User: How can an antibody grip a site where glycine, alanine and proline offer little side chain to hold, and charged residues lie all around? The target is a MoaD/ThiS family protein.

Target: MPERNKRGNNVIKIRIRAFARFREIFGEETELSVPDGTTLAGALAEFAARSPEGRGALYEPGGALHRYVVLMKNGARIGHASAGADVLREGDELVVYPPVAGG

Starting antibody Fv: VH: EVQLVESGGGLVQPGGSLRLSCAASGFTFSSYDMNWVRQAPGKGLEWVSYISSSSRHIYYADSVKGRFTISRDNAKNSLYLQMNSLRAEDTAVYYCARLKPFKRDGIQLAYFDYWGQGTLVTVSS VL: DIVMTQSPLSLPVTPGEPASISCRSSQSLLYIDGFNLLDWYLQKPGQSPQLLIYLASNRASGVPDRFSGSGSGTDFTLKISRVEAEDVGVYYCMQSYRGFTFGQGTRLEIK

Modelled complex:
Amino acid sequence: MPERNKRGNNVIKIRIRAFARFREIFGEETELSVPDGTTLAGALAEFAARSPEGRGALYEPGGALHRYVVLMKNGARIGHASAGADVLREGDELVVYPPVAGG
Amino acid sequence: EVQLVESGGGLVQPGGSLRLSCAASGFTFSSYDMNWVRQAPGKGLEWVSYISSSSRHIYYADSVKGRFTISRDNAKNSLYLQMNSLRAEDTAVYYCARLKPFKRDGIQLAYFDYWGQGTLVTVSS
Amino acid sequence: DIVMTQSPLSLPVTPGEPASISCRSSQSLLYIDGFNLLDWYLQKPGQSPQLLIYLASNRASGVPDRFSGSGSGTDFTLKISRVEAEDVGVYYCMQSYRGFTFGQGTRLEIK
């Protein structure tokens, strides 16, 4: 039997709120349990994987976030380039929404 | 063994229509996103269209948008490309291509892992 | 849209010699956690394209280690340390950051 110890066996809980057509796809609010040390980008990947429709709604066919996806953490907008370095903490609240017409 | 076999190519006049098919075997077709990629004679590769495994997400290259329609029938393991209002610049070998997902550090990415042999479409008077 | 530019477009090579192919994108392909969404494909004469390199530097299964990829951001290079007769064909880079866009191709020929 292979011996495997998990690193970072603590989990944190975060919330993701979705608006506009993402709300219809993902629901209004989702709580996720993710390993301690998970980034915003990693949490979004887990969130999208909860449905096949979800992945296509957030990501390009090659795996990058659609340019138009807006990300917020605790009320502050987070750029896509920063999402890979943005380490989440217990109780963080994320928001995703698509661009809206008329601005 | 994964196989992708395109068919339906041929000679057609400008303004005409043609429907390409791609028969898939050796894998669970309904689990994979699919694409059409074309190559004009003596020229490079040009991506044409994408369809997600569930058909819910569809994209086209600007050069074909409004004229071509990608579709799939998961029960028949088949991918299609309906080509309308054909132009001389649409002359090419058309490949169907499978997009394989993979994970790296928890992030899902993708590349083209299998291509068919191609089917030739010639648009000429 | 992202434009992919390859050079050279034609590359005659003596067997046993190294070869180098350049690919430049109009926008950075550097994505989250340092991944460059840039792949290389080889189309051998009379064949369909096949994957050589993914994420700029990772060899696909079964690809000989004489092939290597490097680069980041907008500038990428495919190298063949010692060209063999079976390496003849057209090499394409492809970006997968926003849709899919191929470079024009580099035709490698034995001279």

Reply: Such surfaces generally call for close packing and hydrogen bonds to exposed backbone. Every structure and binding effect here is computed, not measured. Numbering runs sequentially along each chain.

User: Heavy-chain H57, in CDR-H2, rests against target G56. Does H to Y at position 57 leave binding intact?

Reply: Yes, and it improves predicted binding, so this variant becomes the incumbent. Y57 lies against target E53, G56 and A57, hydrogen-bonding to the backbone of E53 and A57. Its longer reach probably brings the hydroxyl to that backbone. Elsewhere, heavy-chain D33 gains a salt bridge with target R55, while heavy-chain Y59 loses its hydrogen bond to target H66.

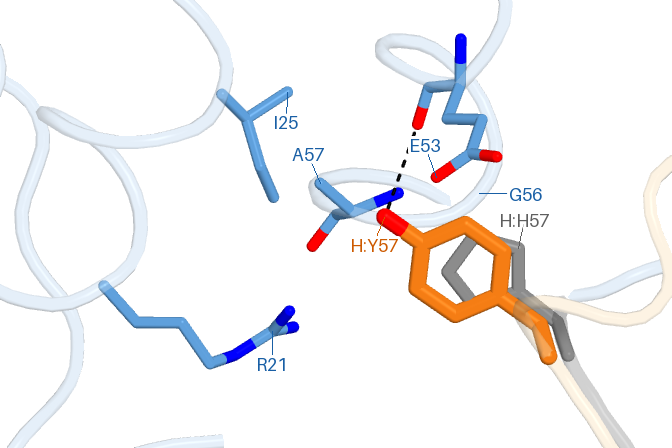
Heavy-chain H to Y at position 57, old side chain gray and new orange, with target E53, G56 and A57 in blue. Each close-up shows one of several predicted models, with close polar atoms joined by dashes; the text goes by what most predictions agree on, which may be fewer bonds.

User: Heavy-chain Q108, in CDR-H3, leans on target R55. Q to Y at position 108: keep or toss?

Reply: Toss; predicted binding worsens greatly. No reliable complex emerges, so crowding by the ring is only a guess.

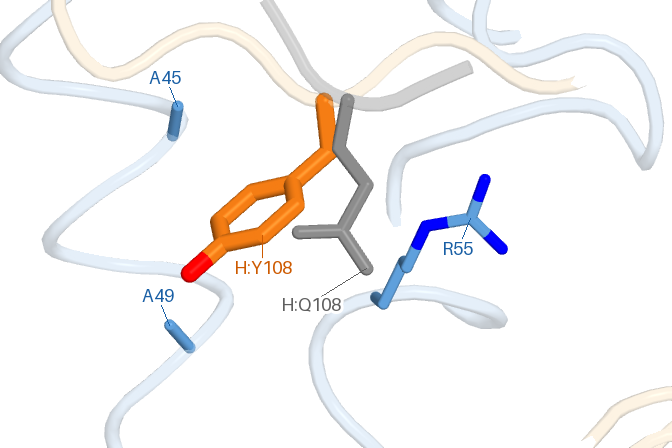
Heavy-chain Q to Y at position 108, with target A45 and R55.

User: Heavy-chain Y50, in CDR-H2, meets target P61. Can Y to L at position 50 out-bind the incumbent?

Reply: No, it is predicted to fall far short, with no dependable placement. Proline often stacks on aromatic rings, which leucine presumably cannot imitate.

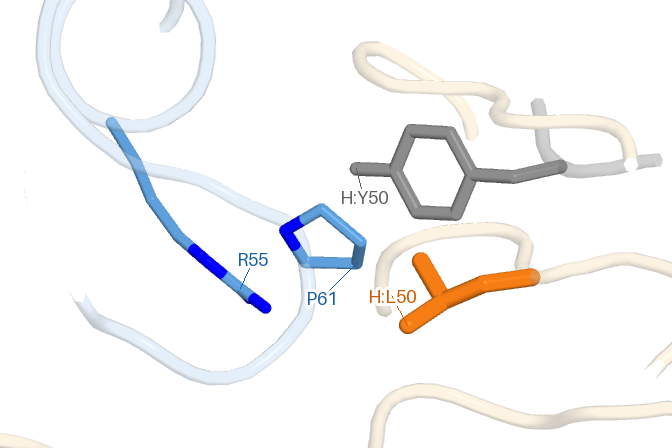
Heavy-chain Y to L at position 50, with target R55 and P61.

User: Heavy-chain R56, in CDR-H2, touches target E53 and forms a salt bridge with it. Does R to Y at position 56 leave binding intact?

Reply: Yes, predicted binding is essentially untouched, and the incumbent stays. Y56 still touches target E53, but that salt bridge goes, as does the one between heavy-chain D33 and target R55. Ring packing may compensate.

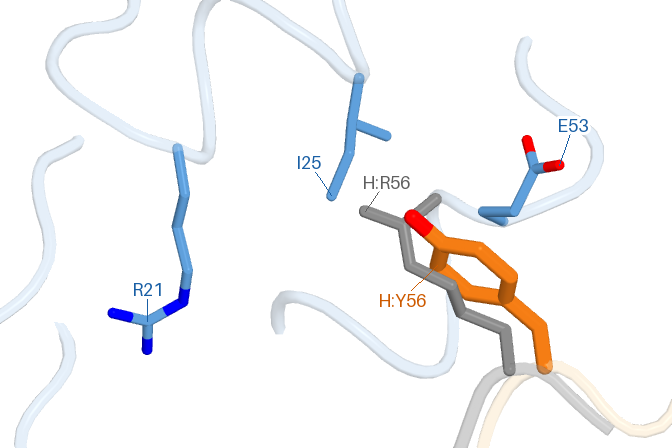
Heavy-chain R to Y at position 56, with target E53.

User: Heavy-chain G106, in CDR-H3, grazes target A45. G to S at position 106: keep or toss?

Reply: Toss; modelled binding worsens. S106 only brushes target G42 and A45. Heavy-chain Y59 regains its hydrogen bond to target H66, but heavy-chain Y57 loses its bond to target A57. The loop may need glycine's flexibility.

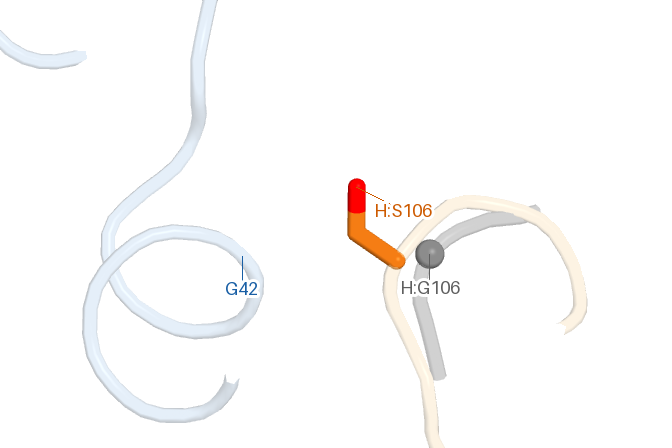
Heavy-chain G to S at position 106, with target G42.

User: Light-chain D33, in CDR-L1, sits against target G84. Can D to W at position 33 out-bind the incumbent?

Reply: No, it ties in the predictions and is set aside. W33 meets target T39 instead, perhaps just exchanging one contact for another. Heavy-chain Q108 gains a backbone hydrogen bond to target R55, which loses its salt bridge with heavy-chain D33.

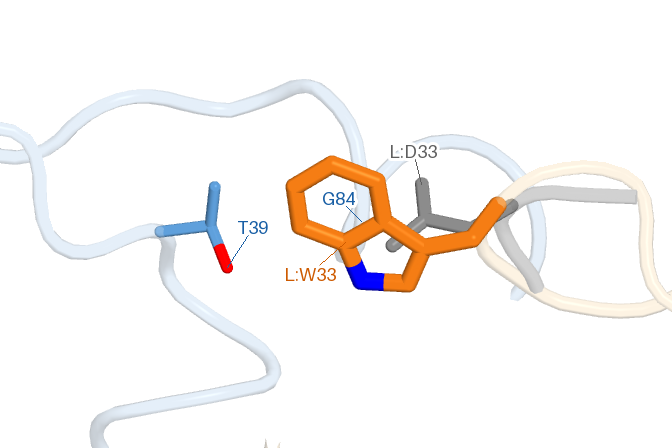
Light-chain D to W at position 33, with target T39 and G84.

User: Heavy-chain Y57 covers target E53, G56 and A57, bonding to backbone there. Does Y to V at position 57 leave binding intact?

Reply: No, it severely impairs computed binding, leaving no trustworthy arrangement. Valine is probably too short, and it has no hydroxyl.

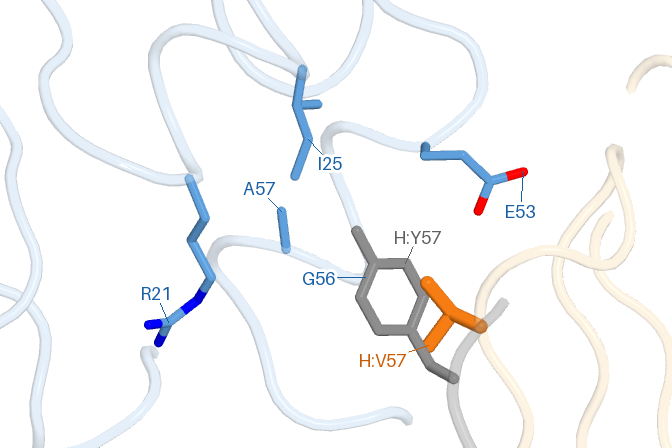
Heavy-chain Y to V at position 57, with target E53, G56 and A57.

User: Light-chain Y31, in CDR-L1, contacts target A64 and hydrogen-bonds to the backbone of target L65. Y to V at position 31: keep or toss?

Reply: Toss; expected binding worsens. V31 still reaches target A64, but the hydrogen bond disappears, which is the likely cost. Light-chain F100 also loses contact with target G62.

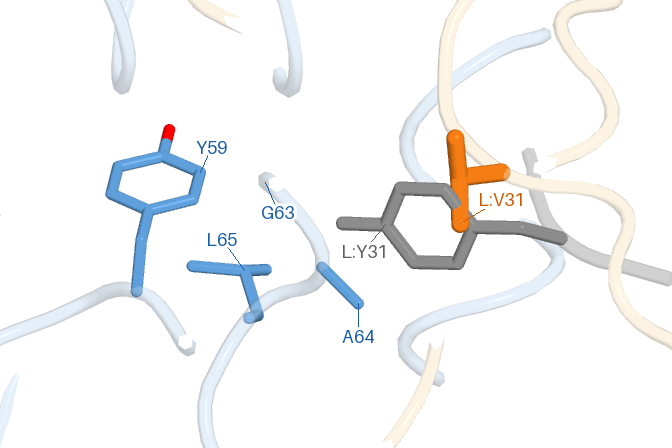
Light-chain Y to V at position 31, with target A64 and L65.

User: Back to heavy-chain Q108, against target R55. Can Q to E at position 108 out-bind the incumbent?

Reply: No, its predicted binding falls far short. An acid beside arginine looks attractive, but no credible complex results, so contacts cannot explain the loss.

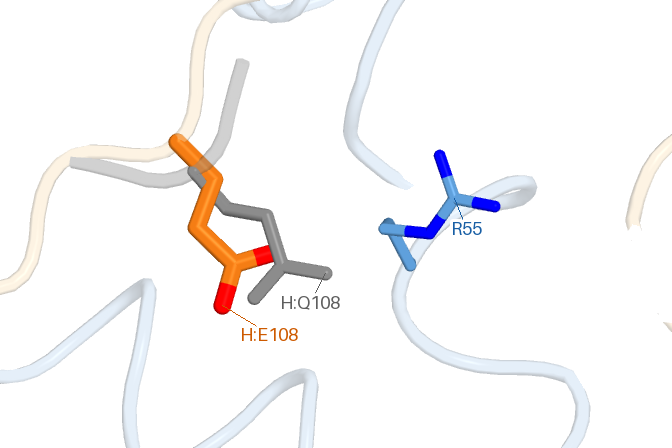
Heavy-chain Q to E at position 108, with target R55.

User: Light-chain R98, in CDR-L3, forms a salt bridge with target E60 and lies against target R67, another positive charge. Does R to S at position 98 leave binding intact?

Reply: No, it sharply impairs predicted binding. S98 hardly reaches target E60, and heavy-chain R56 loses its salt bridge with target E53. Arginine's charge pairing and packing apparently outweigh the nearby repulsion.

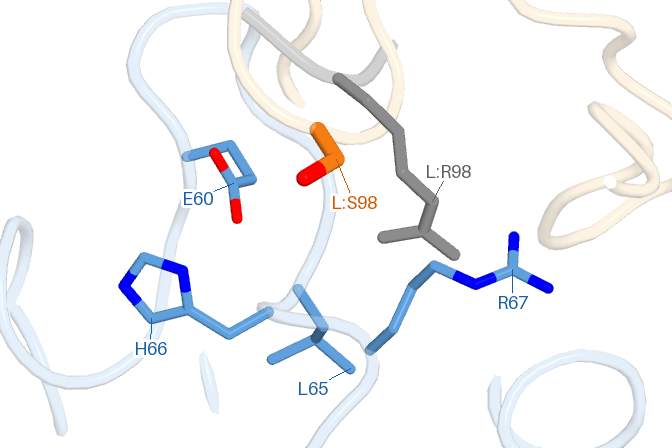
Light-chain R to S at position 98, with target E60 and R67.

User: Heavy-chain Y57 bonds to the backbone of target E53 and A57. Y to S at position 57: keep or toss?

Reply: Toss; computed binding worsens. S57 contacts only target G56, hydrogen-bonding to its backbone. Heavy-chain Y59 recovers its bond to target H66, while heavy-chain R56 loses its bridge to target E53. A small hydroxyl side chain seems to replace only part of tyrosine's work.

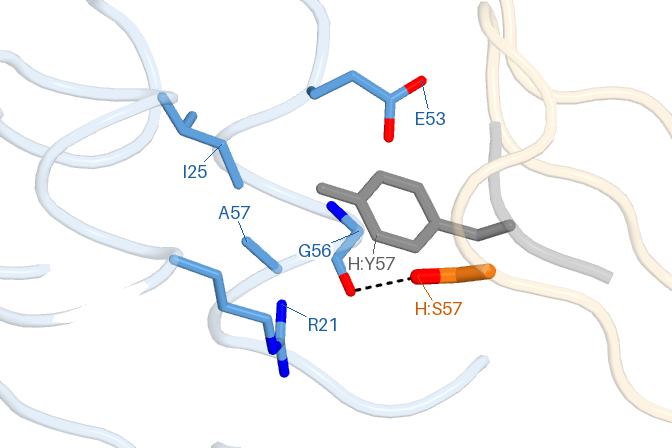
Heavy-chain Y to S at position 57, with target E53, G56 and A57.

User: At that same heavy-chain tyrosine, spanning target E53, G56 and A57, can Y to K at position 57 out-bind the incumbent?

Reply: No, it is modelled as falling far short, and its placement is uncertain. A positive charge near target E53 apparently cannot substitute for the ring and hydroxyl.

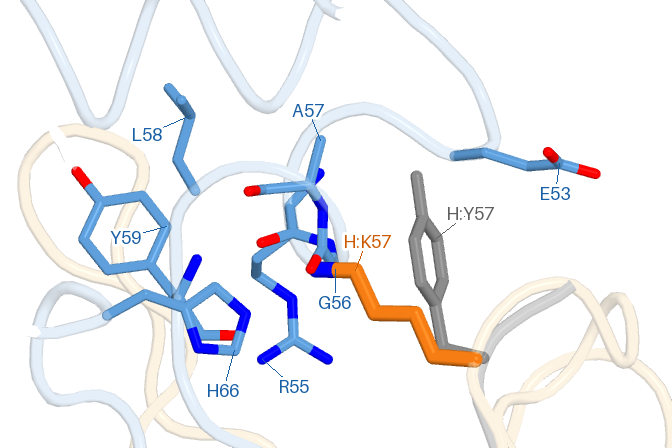
Heavy-chain Y to K at position 57, overlaid on the incumbent's pose, with target E53, G56 and A57.

User: Light-chain L37, in CDR-L1, presses on target A64. Does L to P at position 37 leave binding intact?

Reply: No, it badly impairs predicted binding, with no convincing complex. Proline restricts the backbone and removes its amide hydrogen, possibly distorting the loop.

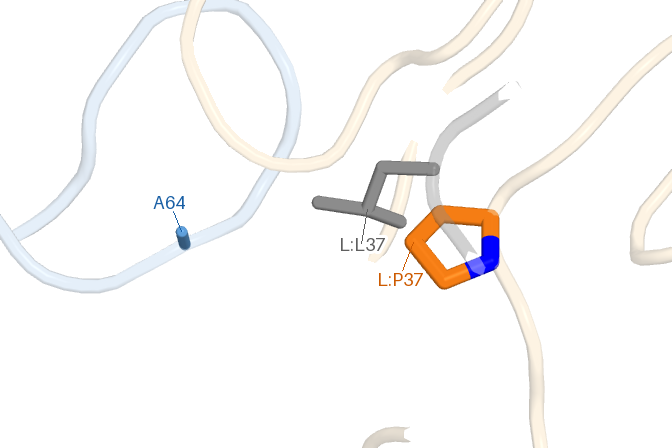
Light-chain L to P at position 37, with target A64.

User: Heavy-chain Q108 still rests on target R55. Q to L at position 108: keep or toss?

Reply: Toss; modelled binding worsens. L108 contacts target A45 instead, and heavy-chain L109 loses target G63. Since tyrosine and glutamate also lose, this spot may prefer a slender, neutral, polar side chain.

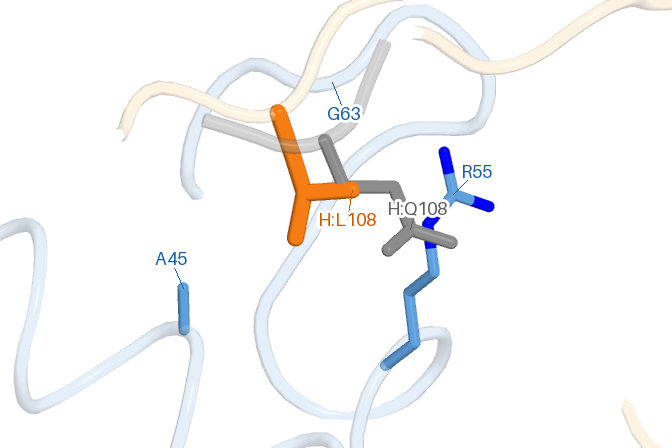
Heavy-chain Q to L at position 108, with target A45, R55 and G63.

User: Light-chain S96, in CDR-L3, skims target G62. Can S to L at position 96 out-bind the incumbent?

Reply: Yes, it is predicted to, and it becomes the incumbent. L96 settles against target G62, while light-chain F100 gives up that contact. The larger nonpolar side chain plausibly fills space that glycine leaves open.

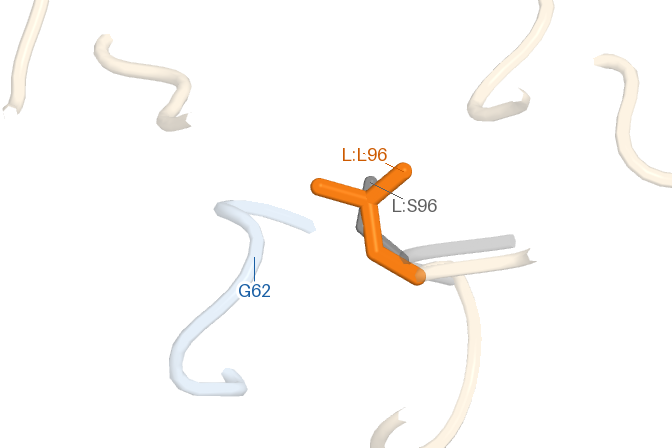
Light-chain S to L at position 96, with target G62.

User: Light-chain D33 now only brushes target G84. Does D to F at position 33 leave binding intact?

Reply: Yes, and predicted binding improves, so the change is kept. F33 lies against target A41 and G84. Its flat ring probably suits these small residues, whereas the bulkier tryptophan, tried on an earlier incumbent, sits elsewhere.

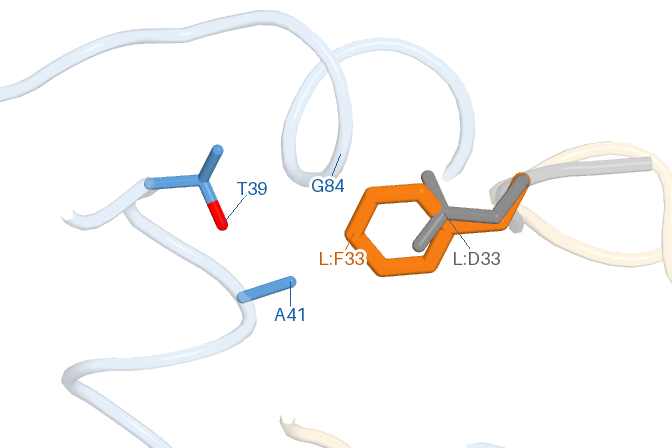
Light-chain D to F at position 33, with target T39, A41 and G84.

User: Which design is best overall?

Reply: The one combining heavy-chain Y57 with light-chain L96 and F33. Its predicted binding is far better than the starting design's, and its interface is modelled with confidence.

Final design: VH: EVQLVESGGGLVQPGGSLRLSCAASGFTFSSYDMNWVRQAPGKGLEWVSYISSSSRYIYYADSVKGRFTISRDNAKNSLYLQMNSLRAEDTAVYYCARLKPFKRDGIQLAYFDYWGQGTLVTVSS VL: DIVMTQSPLSLPVTPGEPASISCRSSQSLLYIFGFNLLDWYLQKPGQSPQLLIYLASNRASGVPDRFSGSGSGTDFTLKISRVEAEDVGVYYCMQLYRGFTFGQGTRLEIK

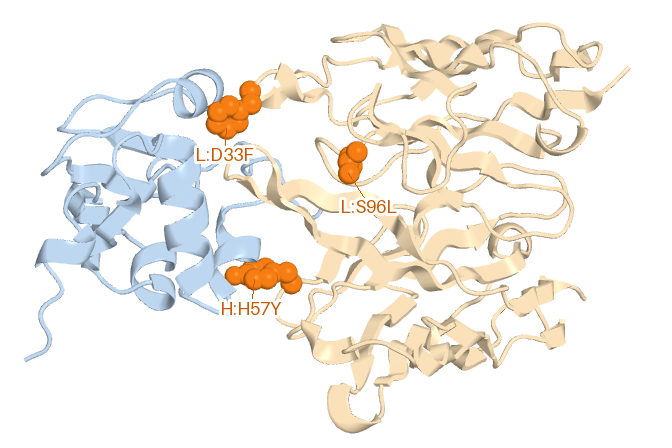
The whole complex, target pale blue and binder pale orange, with side chains that differ from the start as orange spheres.

User: What does this target want from a binder?

Reply: The predictions favor rings and nonpolar side chains over its small residues: heavy-chain Y50 on target P61, light-chain L96 on target G62, light-chain L37 on target A64, and light-chain F33 on target A41 and G84. They also favor tyrosines that reach target backbone, at heavy-chain 57 and light-chain 31, a neutral amide at heavy-chain 108 beside target R55, and light-chain R98 paired with target E60. The charge at heavy-chain 56 appears negotiable.

They disfavor replacing those tyrosines with nonaromatic residues, putting a ring, acid or leucine at heavy-chain 108, shortening light-chain R98, and introducing serine at heavy-chain 106 or proline at light-chain 37.